Shaping a nanobody against a GDSL-type esterase/lipase

How can a binder cover oily side chains without stranding the charged groups beside them? That is the problem at this site on a GDSL-type esterase/lipase family protein from Actinomycetes. Its helices and loops mix hydrophobic residues with acids and backbone groups that need polar partners once water is pushed aside.

Target sequence: RYGNSFDKTIRTKTYPAIVKSLRAVHKKAPHARVAILTYPWILPKKTGCFPSMPVAKGDVPYLRNEQATLNSAVVRAAKKTHSVAVNLNGVSNGHDACKKAGVRWIEPVIGGSNPVIVHPNPLGERRMAKQAEKVLHLH

Starting nanobody: EVQLVESGGGLVQPGGSLRLSCVGSGRILEIYSTGWYRQAPGQEPEFLARIETDGDTNYADSVKGRFTISRDLAKSTVYLQMDYLKPEDTAVYYCNARNLLIFYFAWGQGTQVTVSS

The two are predicted to dock like this:
Amino acid sequence: RYGNSFDKTIRTKTYPAIVKSLRAVHKKAPHARVAILTYPWILPKKTGCFPSMPVAKGDVPYLRNEQATLNSAVVRAAKKTHSVAVNLNGVSNGHDACKKAGVRWIEPVIGGSNPVIVHPNPLGERRMAKQAEKVLHLH
Amino acid sequence: EVQLVESGGGLVQPGGSLRLSCVGSGRILEIYSTGWYRQAPGQEPEFLARIETDGDTNYADSVKGRFTISRDLAKSTVYLQMDYLKPEDTAVYYCNARNLLIFYFAWGQGTQVTVSS
């Protein structure tokens, strides 16, 4: 139905590119701790919020699963390169763009913007930073 | 910025055929997964077909065997060949481009398809 073309791209191109980038950072900063963050969940597991997020209802579970695959590649690349993975899958659950203001970490499209580029909002940025501090044992 | 322009819609009799075109700006077919959706008034868009950057295609069960997605990379154009059209296929047809690695989604303006006697 949806095939596995995106999963193949992540495995054969995206994951190796992340590994290469992390190795380059380690080479340039051999005494630093290197951390990489996954992205917060953009969509819920099942039911989206068209048109606020301009994703067809039937695509939502597939796109959620594709983000899970991407986030897994980030975590695996961190392990491979002795970098720290800041995995947001757990803490960002329930904070996708389809949630209410004050709950969501990702802003939905307001006014039917086209094209859509998805970004964390200020709450999301603070919570991502808080999770990174926790994982890196910073206070 | 990705721009998408659909064309080829019109009035057709039941059992007839139409070919829709979606012209994208630049080399978008090498970067963005491109698909076709349709929308009847008061409804959410329905997925029809998608072609990935590597050329893999996927179809909704409702149109499999009747609709064919294809592309011409040199022209930055994606096509939807629609055969054996039924009155139920009447809708506005939209082209969509997306890239999940950069969280990017774009829609065209739509082209009307009407299947009627």

All binding effects here are estimated from computed structures, and none has been tested by experiment. Each candidate adds mutations to the template, the best nanobody so far. Numbering runs sequentially along each chain and follows no antibody scheme.

What does N58I/F103Y do? It is predicted to diminish binding sharply. In the template, Asn58 hydrogen-bonds to the backbone of target Gly3, while Phe103 lies against target Tyr39, Ile42 and Val118. Isoleucine lacks a polar side chain, and tyrosine brings a hydroxyl into oily surroundings. Either could hurt, but the candidate has no reliable pose to inspect.

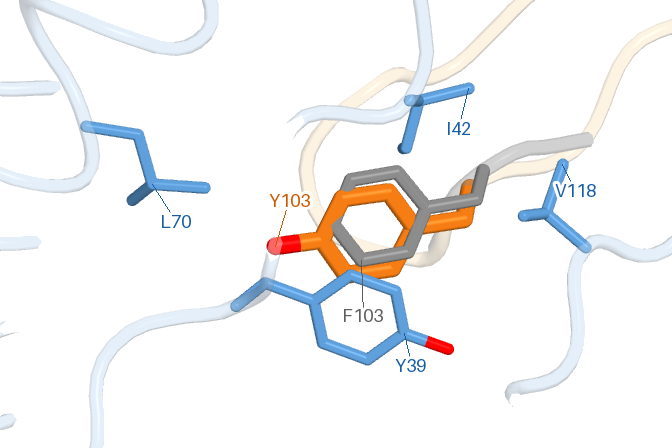
F103Y, with the old side chain gray, the new one orange, and target Tyr39, Ile42, Leu70 and Val118 blue. These views use one predicted model apiece and draw its polar contacts as dashes; the text follows the consensus of the predictions, so the two can differ.

How does D54L/Y104L/A106L fare? This candidate is less likely to bind, by the model. Its placement is uncertain, but leucine cannot replace the hydrogen bond from binder Asp54 to target Ser5. The other mutations reshape side chains that rest on target Pro115.

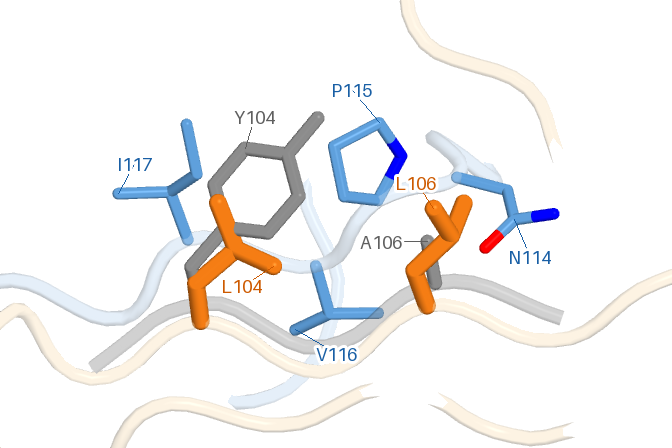
Y104L and A106L beside target Asn114, Pro115, Val116 and Ile117.

What follows from D56E/N58L/L100R? Predicted binding diminishes greatly. Binder Leu100 touches target Phe6, Leu63 and Glu66, so arginine might find an acid there but would also bring charge to hydrophobic neighbors. With no dependable pose, that cost cannot be separated from the changes beside target Ser5 and Gly3.

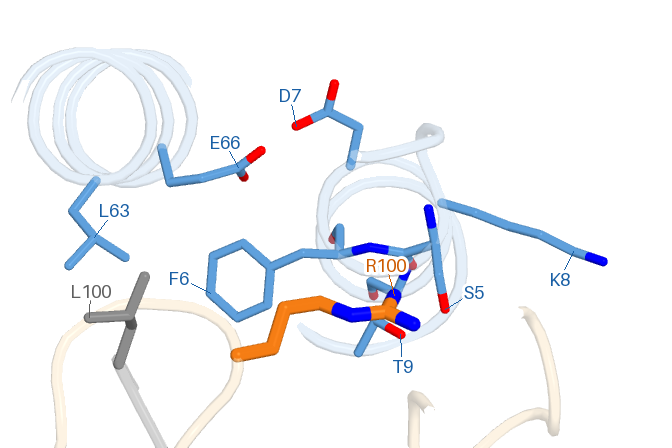
L100R overlaid near target Phe6, Leu63 and Glu66.

What about N99K/F103Y? By the model, the nanobody becomes far less likely to bind. Binder Asn99 has no steady target contact, whereas Phe103 sits among hydrophobic target residues, including Ile42 and Val118. No clear pose emerges to show which mutation matters.

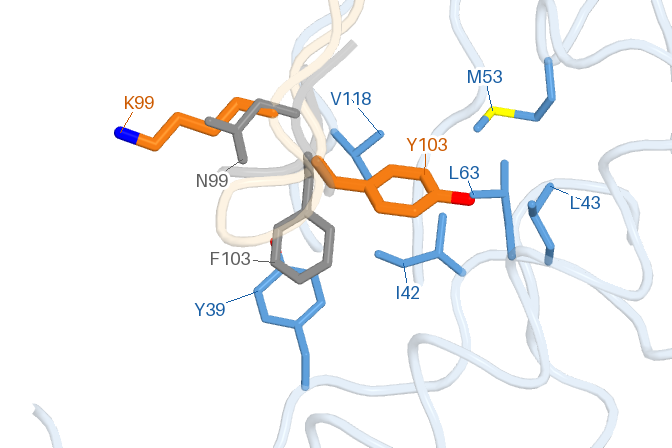
F103Y and N99K with target Tyr39, Ile42, Leu43 and Val118.

How does R98D/L100F affect binding? The pair is predicted to diminish it severely. Binder Arg98 forms a salt bridge with target Asp59, and aspartate would turn that attraction into repulsion. Phenylalanine also adds bulk beside target Phe6, though the uncertain pose leaves both explanations open.

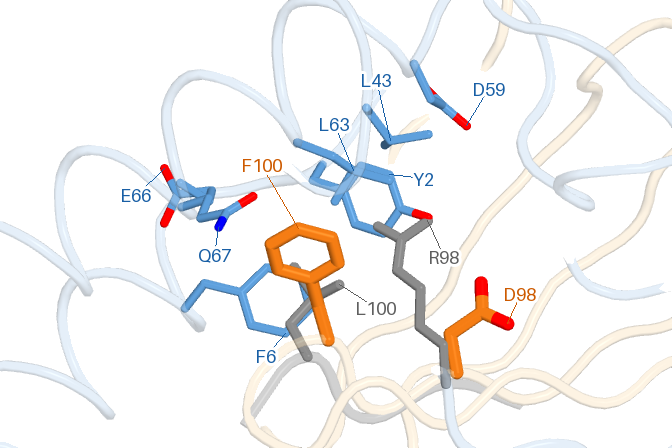
R98D and L100F with target Phe6, Asp59, Leu63 and Glu66.

What happens with N99K/F103Y/F105P? This candidate is far more likely to bind, by the model, and becomes the template. The pose shifts. Binder Phe105 pairs backbone to backbone with target Val116 in the old arrangement, while Pro105 rests on target Val55 in the new one. Binder Tyr103 leaves target Tyr39 and Val118, keeps Ile42, and meets Leu63, Glu66 and Gln67, a mixed surface that plausibly suits a ring with a polar tip. Binder Lys99 makes no steady contact.

Only F105P distinguishes this candidate from N99K/F103Y, so proline makes the difference in that background. Its constrained backbone and missing amide hydrogen may steer the CDR3 loop into the new arrangement.

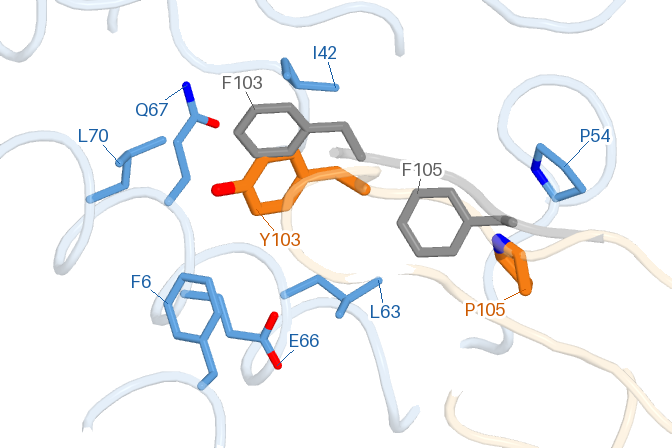
F103Y and F105P overlaid near target Ile42, Pro54, Leu63, Glu66 and Gln67.

Where does E52Y/L100F/L101E lead? Binding is predicted to diminish steeply. In the template, Glu52 hydrogen-bonds to the backbone of target Gly3, Leu100 touches target Phe6 and Thr9, and Leu101 meets target Leu70. The candidate cannot be placed reliably, but losing that bond or setting a charge against leucine could be costly.

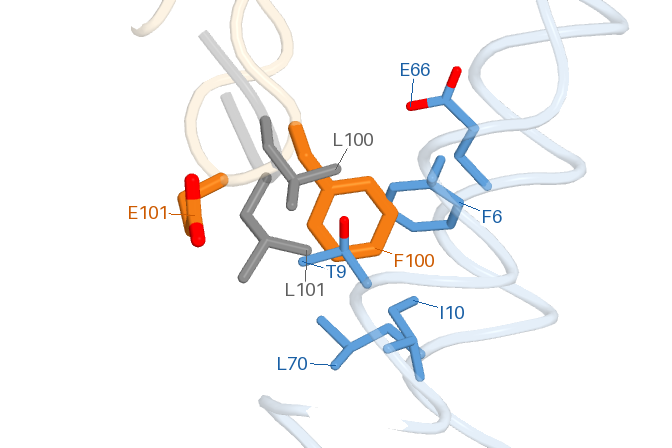
L100F and L101E overlaid near target Phe6, Thr9 and Leu70.

What comes of I31D/Y103F/P105F? The model makes this candidate much less likely to bind. The pose shifts again, with binder Phe103 returning to target Val118 and binder Phe105 regaining its backbone bond to target Val116. Meanwhile binder Arg98 loses its salt bridge to target Glu66, and binder Glu52 its bond to target Gly3. Binder Asp31 has no steady contact, so abandoning the template's arrangement seems the likelier cause.

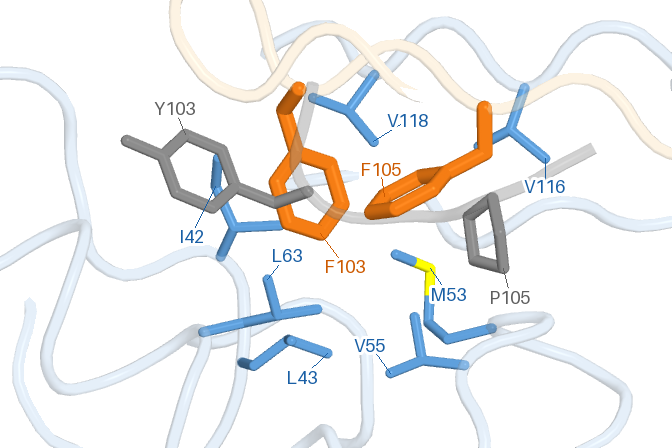
Y103F and P105F with target Ile42, Val55, Val116 and Val118.

How does R98K/Y104S/P105T compare? It is predicted to diminish binding heavily. Lysine keeps the charge of binder Arg98 but may not match its geometry at target Glu66. Serine removes the ring covering target Met53, Pro54, Val109 and Val118, and threonine loosens the binder's backbone. These remain inferences, as the pose is unresolved.

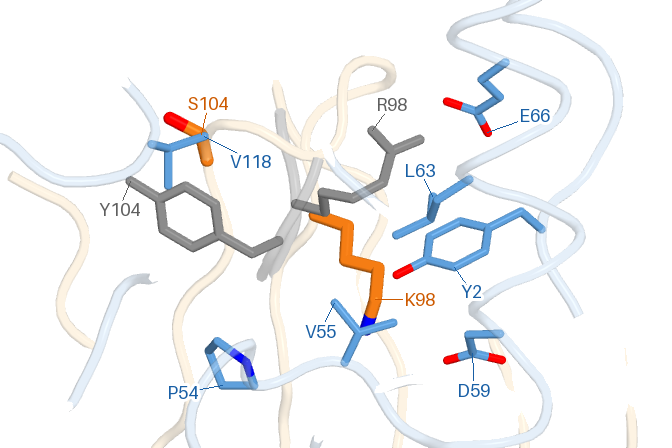
Y104S and R98K overlaid near target Tyr2, Pro54, Glu66 and Val118.

What is the effect of I31D/N58I? The pair is predicted to boost binding, and both mutations enter the template. Binder position 58 trades a hydrogen bond to the backbone of target Arg1 for packing against Arg1 and Tyr2, whose carbon chain and ring plausibly suit isoleucine. Binder Asp31 only grazes target Phe6, where Ile31 has no steady contact. Binder Arg50 gains a hydrogen bond to the target backbone at Arg1, and binder Glu52 gains bonds at Asn4 and Ser5. Neither mutation is tested alone, so neither can claim the credit.

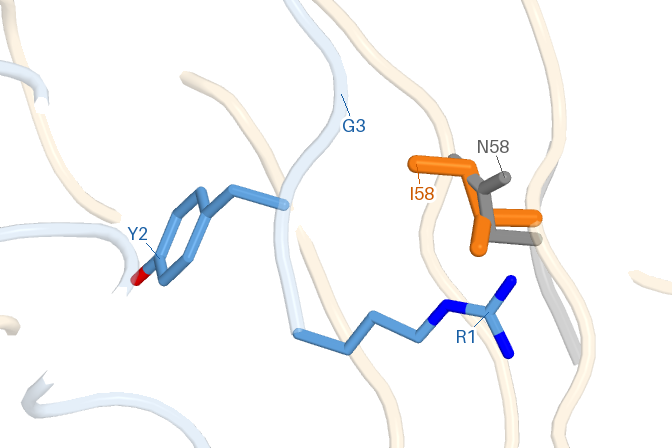
N58I beside target Arg1, Tyr2 and Gly3.

What does I102H/Y104Q bring? The result is far less likely to bind, by the model. Template Ile102 lies on target Pro115 and Val116, while template Tyr104 covers target Met53, Pro54, Val109 and Pro115 and hydrogen-bonds to the Val116 backbone. More polar replacements probably suit this oily patch poorly, although no trustworthy pose confirms it.

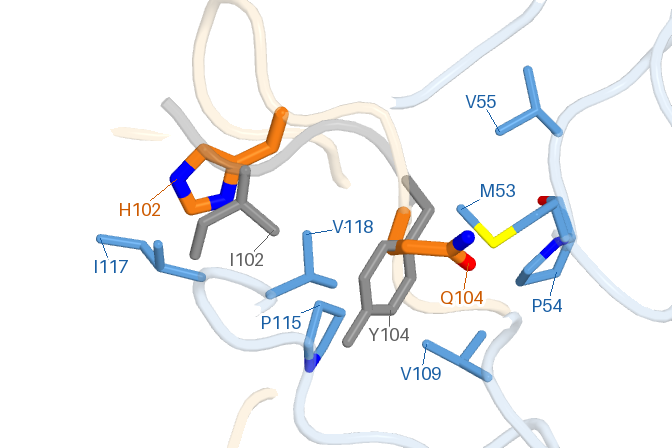
Y104Q and I102H overlaid near target Met53, Pro54, Val109 and Pro115.

And R50E/I58F? Predicted binding diminishes markedly. Binder Arg50 hydrogen-bonds to target Tyr2 and the Arg1 backbone, a donor role that glutamate cannot fill. Phenylalanine may also crowd the same two residues, but the candidate's placement is too uncertain to tell.

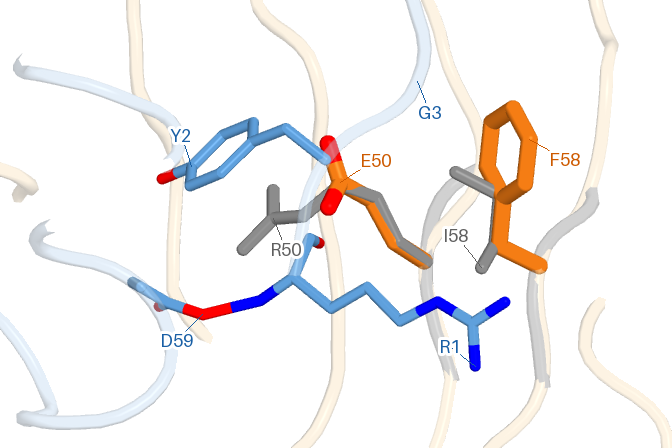
R50E and I58F overlaid near target Arg1, Tyr2, Gly3 and Asp59.

How does the template respond to E52T/I102W? It becomes much less likely to bind, by the model. Binder Glu52 bonds to the backbone of target Gly3, Asn4 and Ser5, whereas the shorter threonine merely brushes this segment. Binder Trp102 keeps target Pro115 but loses Val116, and binder Tyr103 loses target Leu63 and Glu66. The missing hydrogen bonds are a plausible cause, though tryptophan may contribute.

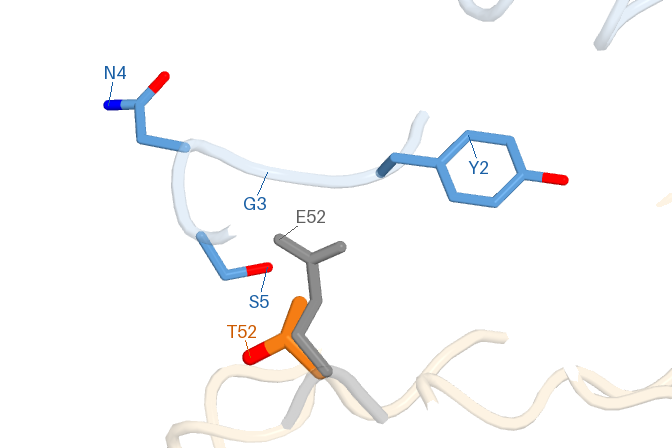
E52T beside target Tyr2, Gly3, Asn4 and Ser5.

What changes with T53I/L100F/I102L? These mutations are predicted to diminish binding. Binder Phe100 retains leucine's contacts with target Phe6, Thr9 and Ile10 and adds Glu66. However, binder position 53 lets go of target Phe6, and position 102 of target Pro115 and Val116. Those losses may outweigh anything the larger ring adds.

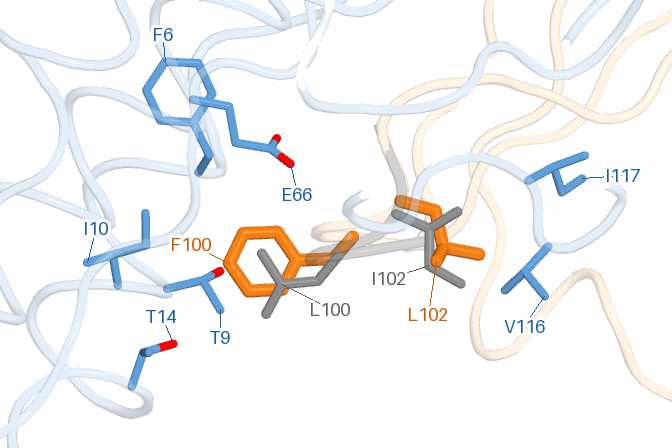
L100F and I102L with target Phe6, Thr9, Ile10, Glu66 and Val116.

How does L100I/P105F turn out? By the model, binding is far less likely. Isoleucine moves the branch point of a side chain resting on target Phe6, Thr9 and Ile10, and phenylalanine replaces the proline at target Val55. No reliable pose explains the result, but it fits the idea that proline shapes the loop.

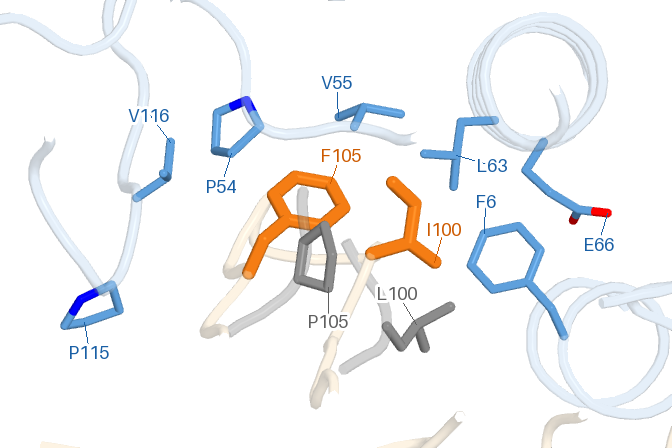
L100I and P105F with target Phe6, Val55, Leu63 and Val116.

The best design overall carries I31D/N58I/N99K/F103Y/F105P. Its interface is confidently predicted, and by the model it is far more likely to bind than the starting nanobody.

Final sequence: EVQLVESGGGLVQPGGSLRLSCVGSGRILEDYSTGWYRQAPGQEPEFLARIETDGDTIYADSVKGRFTISRDLAKSTVYLQMDYLKPEDTAVYYCNARKLLIYYPAWGQGTQVTVSS

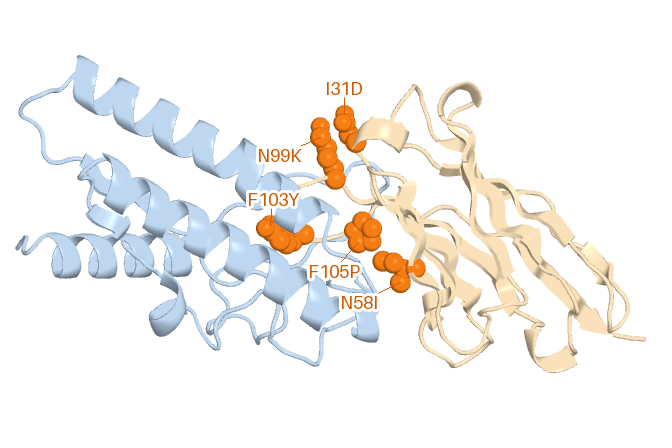
The final complex, with the target pale blue, the binder pale orange, and side chains that differ from the start as orange spheres.

For this target, the predictions favor a binder whose CDR3 has proline at 105, tyrosine at 103 against the partly polar helix, and tyrosine at 104 across the hydrophobic loops. Aliphatic Leu100, Leu101 and Ile102 complete that packing, while Arg98 pairs with target Glu66. In CDR2, they favor long hydrogen-bonding side chains, Arg50 and Glu52, along the target's first residues, with hydrophobic Ile58 alongside. Binder framework residues Tyr37 and Trp107, never varied, add hydrogen bonds to target Asp59 and the Pro54 backbone.

The predictions argue against reversing the charge at binder position 50 or 98, shortening Glu52, putting charged or more polar groups on the oily patches, or replacing Pro105. Because the mutations come in groups, these cautions apply most firmly to the combinations tried.